The target is a tetrapyrrole biosynthesis glutamyl-tRNA reductase dimerisation domain-containing protein from the TACK group.

Target sequence: MLIIQCISVQQTLLKEIEESRTWIDREKEETTYKRDLQKRIELINWVLENMKNPDIQPCPLIESKMNEIIDKINQTDSILKADKLHSELRILDWILYQVCINEK

Starting nanobody (VHH), numbered sequentially along the chain: QVQLQESGGGLVQAGGSLRLSCAASGSTRGLPFAGWYRQAPGKEREFVAAIYVNGLTSYADSVKGRFTISRDNAKNTVYLQMNSLKPEDTAVYYCAVENPGGGFRDYWGQGTQVTVSS

Computed backbone of the complex, before any changes:
């Protein structure tokens, strides 16, 4: 069960990348939707790459990144920059759920 | 598959308090993201508050120190405690939760009206 759950998490993350690429290809204009899809791929790949390193604990890694983004949100006056950071925070929260909460 | 039921809105005088509730049904256990948004007439929907799967919270600058988001995982319910209400807080308040299956599809409530009179 644990081995199957680990494979299932990786497959879920890779499927999300594939779906995001499909929607990016359909989006003709540079929109916030396209920006968010590109960031989703970037952050999922970042997690997957770090998970190849057995010395890295993925859940603390993801949580540390989320705390960093919260600090940046608290320090910025820009509505547009804060919107981008909130989107990134939402993406990381979903990854944390998949890797750390759902899998358990 | 997730259904959201908002409640707790109403009419209140400036300086007053309201507590909004958003009960989620159809979810198994826990939600990755839950948030509150609001929309005043003629304005775009804006972010109010969020609570993340690990318990972190985030607030719009306009409500910091006055509003508190919380969650009861046993009841699958998200709350927004609104204190020191101002006429500028008048809006329809919506809860949203993230689809655990991904795909960037949020589930949204129907909204609850909050009216703050001066």
């Amino acid at each position: 069960m644990l081995i199957i759950q680990c494979i299932s998490v990786q497959q879920t993350l890779l499927k999300e990348i594939e779906e995001s690429r499909t929607w990016i290809d359909r989006e003709k204009e540079e929109t916030t939707y396209k920006r968010d899809l590109q960031k989703r791929i970037e952050l999922i790949n970042w997690v997957l790459e770090n998970m190849k390193n057995p010395d890295i604990q993925p859940c603390p890694l993801i949580e540390s990144k989320m705390n960093e983004i919260i600090d940046k949100i608290n320090q910025t006056d820009s509505i547009l920059k804060a919107d981008k950071l909130h989107s990134e925070l939402r993406i990381l929260d979903w990854i944390l759920y998949q890797v750390c909460i759902n899998e358990k | 598959q997730v259904q959201l039921q908002e409640s707790g809105g109403g009419l209140v005088q400036a300086g007053g308090s309201l507590r909004l509730s958003c009960a989620a049904s159809g979810s198994t256990r826990g939600l990755p993201f839950a948030g509150w948004y609001r929309q005043a007439p003629g304005k775009e929907r804006e972010f109010v508050a969020a609570i993340y799967v690990n318990g972190l919270t985030s607030y719009a600058d306009s409500v910091k120190g006055r509003f508190t988001i919380s969650r009861d995982n046993a009841k699958n319910t998200v709350y927004l405690q609104m204190n020191s209400l101002k006429p500028e807080d008048t809006a329809v308040y919506y809860c949203a939760v993230e689809n655990p299956g991904g795909g960037f599809r949020d589930y949204w409530g129907q909204g609850t009206q909050v009216t703050v009179s001066s």

All structures and outcomes here are model predictions, and none has been tested experimentally.

## Round 1: G103P

The baseline is the starting nanobody, whose G103, in CDR3, makes a backbone hydrogen bond to target E16. With G103P, predicted target engagement is comparable to the baseline, and the edit is not kept.

Proline trades the hydrogen bond for packing against target E16, R40 and W94. Binder F104 shifts from target L37 toward S87 and R90, and binder E98 comes close to the similarly charged target D93. Gains and losses may cancel.

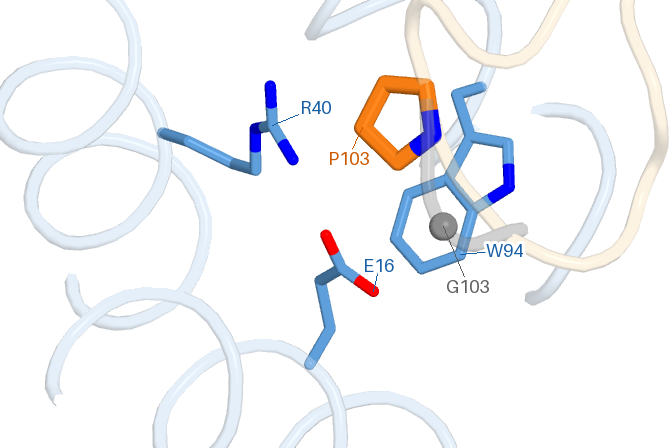
G103P beside target E16, R40 and W94, with the old binder laid onto the new pose, the old side chain gray, the new one orange and target residues blue. These views use one predicted model apiece and draw its polar contacts as dashes; the text follows the consensus of the predictions, so the two can differ.

## Round 2: S58L

Binder S58, in CDR2, only grazes target H86. S58L is predicted to stabilize the complex and becomes the baseline.

Leucine packs against target I73 and H86, and binder R29 gains a hydrogen bond to target Y97. A medium-sized hydrophobic side chain probably covers a patch that serine is too short and polar to use.

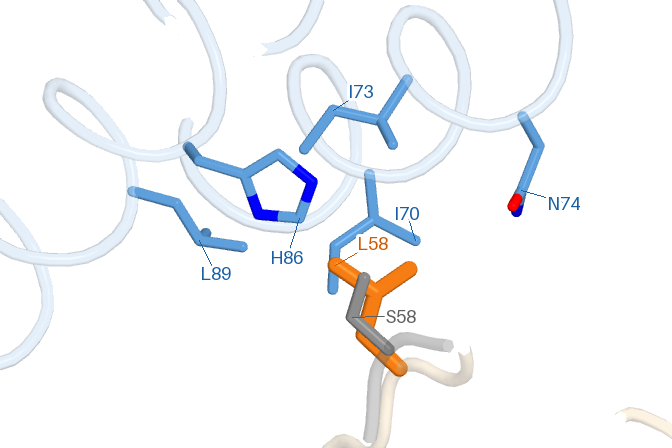
S58L with target I70, I73, N74, H86 and L89.

## Round 3: P32I and G103P

Binder P32, in CDR1, rests against target Y97, while G103 now just brushes target E16 and R40. The verdict on P32I with G103P is a predicted improvement, and both edits carry forward.

I32 spans target D93, W94 and Y97, P103 has no lasting contact, and binder R29 and G30 let go of Y97. Since G103P alone made little difference on the earlier baseline, the likelier source of the gain is isoleucine fitting against the aromatic rings.

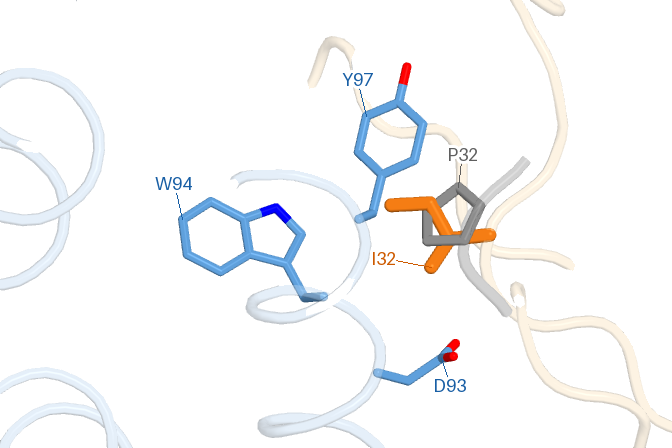
P32I with target D93, W94 and Y97.

## Round 4: Y52R

Binder Y52, in CDR2, lies against target M66, L89 and D93. With Y52R, predicted engagement is greatly reduced, and the baseline stands.

No reliable pose emerges, so there are no new contacts to read. Arginine could in principle pair with D93, but the methionine and leucine probably favor a broad ring over a charged group.

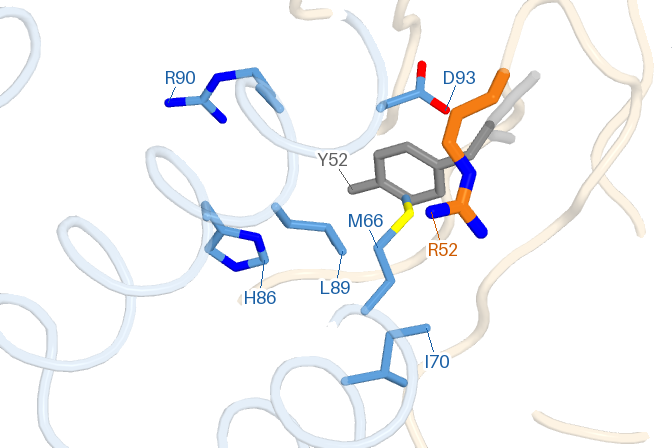
Y52R with target M66, I70, H86, L89, R90 and D93.

## Round 5: Y52K

Y52K replaces the same tyrosine, which covers target M66, L89 and D93. The edit is predicted to destabilize the complex severely and is dropped.

Again the binder cannot be placed with confidence. Like arginine, lysine gives up the ring and would bring a charge into largely nonpolar surroundings, which may explain the shared result.

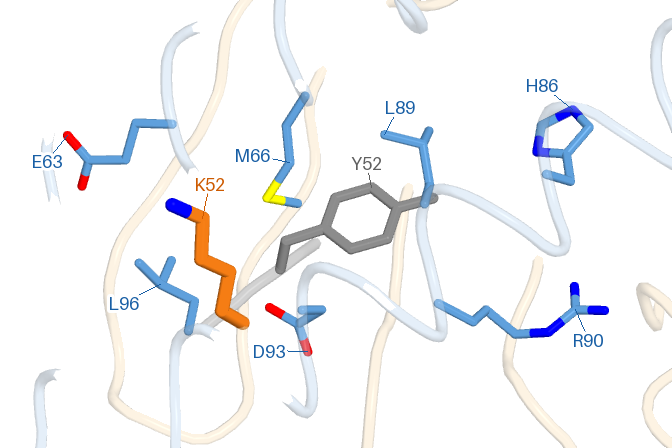
Y52K with target E63, M66, H86, L89, R90, D93 and L96.

## Round 6: L56R and P100V

Binder L56, in CDR2, packs against target M66, N67 and I70, and P100, in CDR3, against target Y97. The variant carrying L56R and P100V is predicted to be a badly impaired binder, and neither edit is kept.

The pose is too uncertain to interpret. Arginine may suit the hydrophobic M66 and I70 poorly, or valine may reshape CDR3, but this round cannot separate the two.

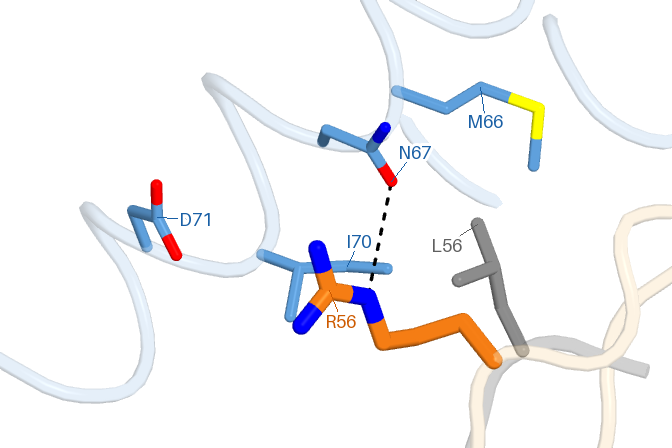
L56R with target M66, N67, I70 and D71.

## Round 7: L58Y

Binder L58 sits against target I73 and H86. With L58Y, predicted engagement falls far below the baseline, so leucine stays.

Tyrosine touches the same residues, and binder F104 picks up target S87 and R90. However, binder F47 loses target H86, L56 loses target N67, and K64 loses its hydrogen bond to target N74. The larger ring probably pushes this side of the nanobody out of position.

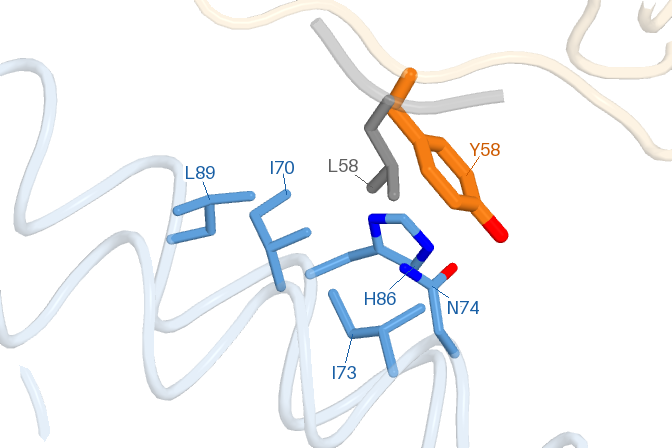
L58Y with target I70, I73, N74, H86 and L89.

## Round 8: V53A and F104L

Binder V53, in CDR2, makes a backbone hydrogen bond to target D93 and packs against D93, L96, Y97 and I101. Binder F104, in CDR3, touches target E16, R40 and W94. Together, V53A and F104L are predicted to destabilize the complex, and both are dropped.

A53 keeps the hydrogen bond but packs only against Y97, while L104 moves to target D36 and I91. Binder P103 and R105 reach target W23 and Y33, respectively. The salt bridge from binder E98 to target R90 disappears, as do the contacts of binder L56 with N67 and P100 with Y97. Thinner hydrophobic packing at 53 and a rearranged CDR3 are both plausible causes.

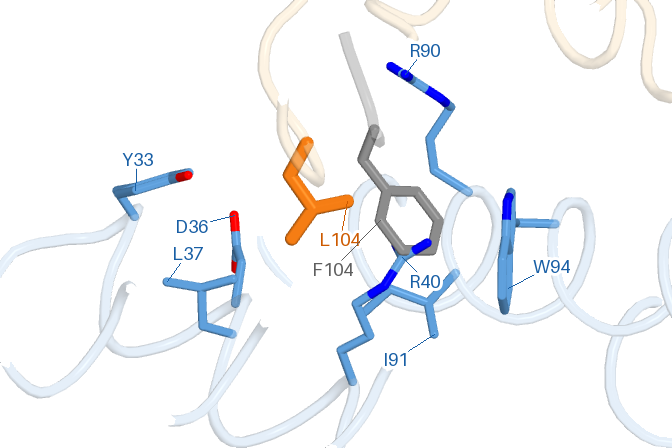
F104L with target Y33, D36, L37, R40, R90, I91 and W94.

## Round 9: P100A

Binder P100 leans on target Y97. The P100A variant is predicted to be an improved binder and becomes the baseline.

Alanine keeps the Y97 contact and adds a backbone hydrogen bond to target W94. Binder E98 now also packs against target R90, although F104 leaves W94. Removing the proline ring may let the loop settle more comfortably. The hydrogen bond does not strictly require alanine, since proline also made one to W94 in the starting design.

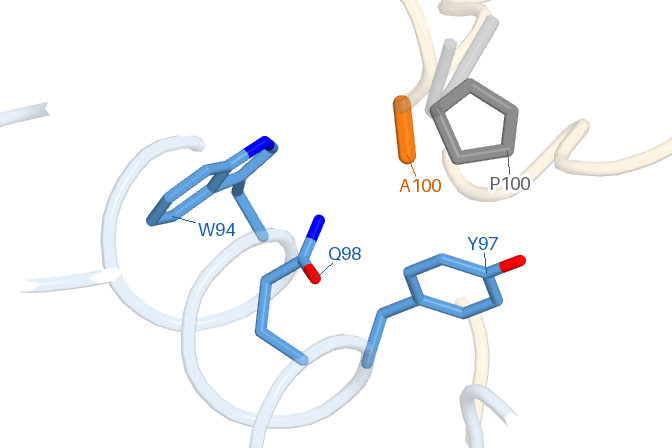
P100A with target W94, Y97 and Q98.

## Round 10: Y52R

Y52R is tried on the new baseline, where binder Y52 still contacts target M66, L89 and D93. Predicted engagement is sharply reduced, and tyrosine stays.

As in round 4, no dependable pose is found. The change in CDR3 apparently cannot make up for losing the ring in CDR2.

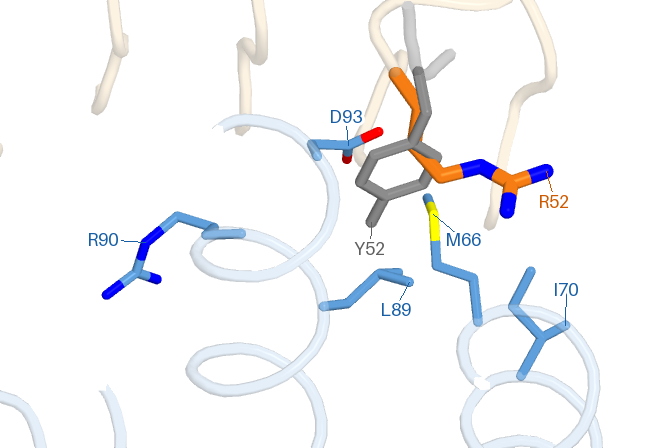
Y52R with target M66, I70, L89, R90 and D93.

## Round 11: P103T

Binder P103 has no persistent contact with the target. P103T is predicted to leave the complex about as stable as before and is not adopted.

Threonine only skims target E16 and W94, while binder F104 gains packing against target I91 and W94. Glycine, proline and threonine have each fared similarly in direct comparisons, suggesting that position 103 contributes little.

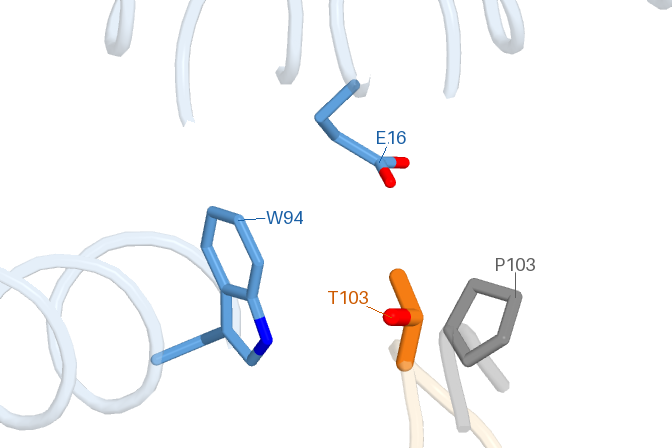
P103T with target E16 and W94.

## Round 12: L56R and D106K

Binder L56 contacts target M66, N67 and I70, and D106, in CDR3, forms a salt bridge with target R90. The verdict on L56R with D106K is a large predicted impairment, and the baseline stands.

R56 hydrogen-bonds to N67 and keeps I70 but loses M66, while K106 puts a positive charge next to R90. Binder P103 reaches target W23, but I32 and F33 lose their contacts with target D93, and Y52 loses M66. Charge repulsion and poorer hydrophobic packing could both contribute. L56R appears in both of these heavily impaired pairs, here and in round 6, but has not been tried alone.

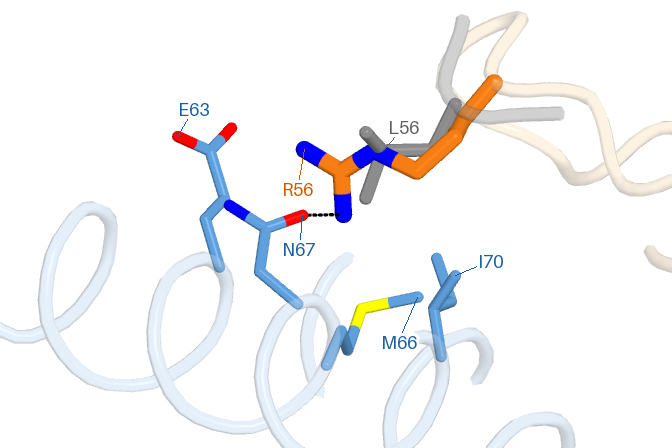
L56R with target E63, M66, N67 and I70.

## Round 13: I32Y

Binder I32 packs against target D93, W94 and Y97. With I32Y, predicted engagement is reduced relative to the baseline, so isoleucine stays.

Tyrosine reaches the same residues, but the backbone hydrogen bond from binder F33 to D93 is lost. Binder L56 also leaves target M66, and E98 no longer packs against target R90. The bulkier ring may hold the neighboring backbone away from the helix.

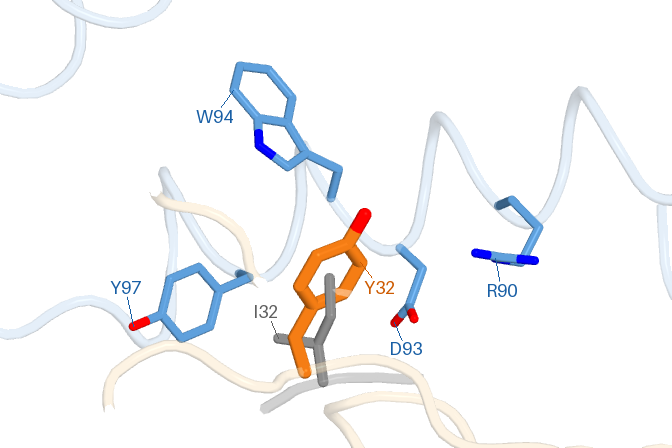
I32Y with target R90, D93, W94 and Y97.

## Round 14: N54W

Binder N54, in CDR2, hydrogen-bonds to target E63 and touches L96. N54W is predicted to destabilize the complex strongly and is not kept.

Tryptophan packs against target L96 and I101 but gives up the bond to E63, and binder I32 loses target D93. The added hydrophobic contact seems a poor exchange for a small polar group that complements the glutamate, and the bulk may also strain the loop.

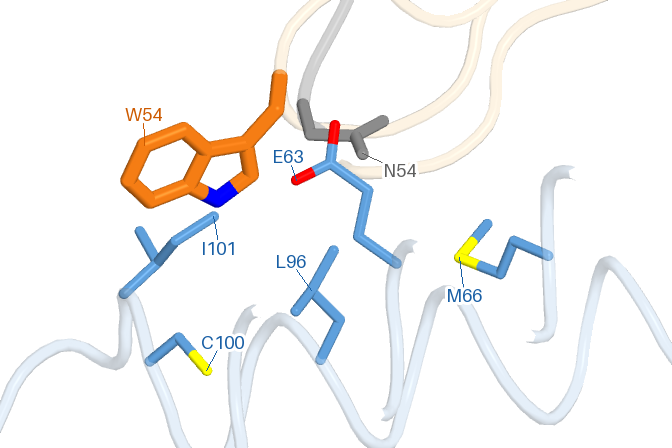
N54W with target E63, M66, L96, C100 and I101.

## Round 15: Y52D

Y52D puts an acidic residue in place of the binder tyrosine that meets target M66, L89 and D93. This variant is predicted to be a severely impaired binder and is dropped.

It yields no trustworthy pose. Aspartate could repel D93, but positive replacements also fare badly, so losing the ring and burying a charge is the more general explanation.

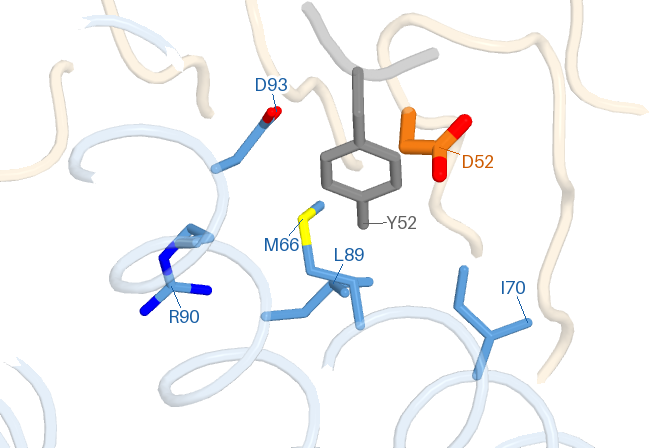
Y52D with target M66, I70, L89, R90 and D93.

## Round 16: F104Q

Binder F104 rests against target L37 and R40. With F104Q, predicted engagement is comparable to the baseline, and phenylalanine stays.

Glutamine makes no sustained contact, so the ring, whose partners shift from round to round, appears dispensable. This points tentatively to V53A as the problem in round 8, although leucine at 104 may behave differently from glutamine.

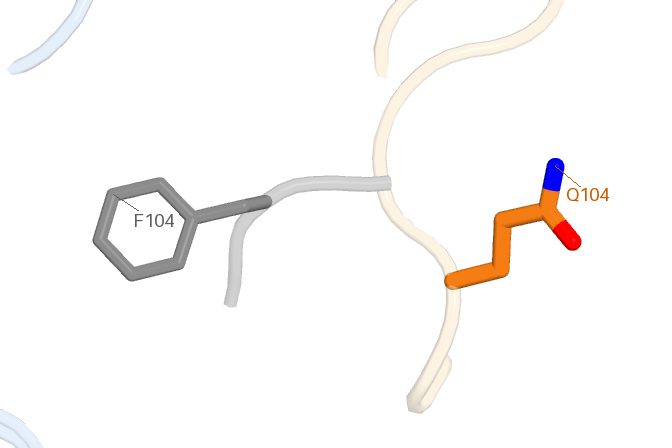
F104Q with the old binder laid onto the new pose and no target residue near enough to be drawn.

## The best design and what the target favors

The best design is the baseline from round 9, carrying P32I, S58L, P100A and G103P. It is predicted to bind far better than the starting nanobody, with a confidently modelled interface.

Final sequence: QVQLQESGGGLVQAGGSLRLSCAASGSTRGLIFAGWYRQAPGKEREFVAAIYVNGLTLYADSVKGRFTISRDNAKNTVYLQMNSLKPEDTAVYYCAVENAGGPFRDYWGQGTQVTVSS

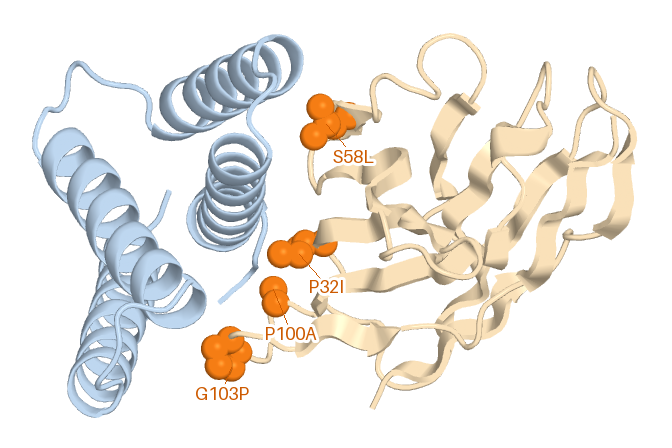
The whole final complex, with the target pale blue, the binder pale orange and the side chains that differ from the start shown as orange spheres.

The predictions favor closely fitted hydrophobic side chains against the target helices that carry M66 to N74 and H86 to I101. At binder position 52 they favor tyrosine over target M66 and L89. They also favor leucine at 58 against target I73 and H86, isoleucine at 32 against W94 and Y97, and a small alanine at 100 beside those same rings. Binder V53 and L56 look worth keeping for their hydrophobic packing, though both were changed only alongside other edits.

Polar contacts complete the modelled interface. The backbones of binder F33 and V53 hydrogen-bond to target D93, binder N54 to target E63, and framework K64 to target N74. The acidic binder residues E98 and D106 pair with target R90. Binder positions 103 and 104 appear more tolerant of change.

The predictions disfavor charged replacements at binder position 52, tyrosine at 32 or 58, and tryptophan at 54. Arginine at 56 and a positive charge facing target R90 are also suspect, on evidence from paired edits only.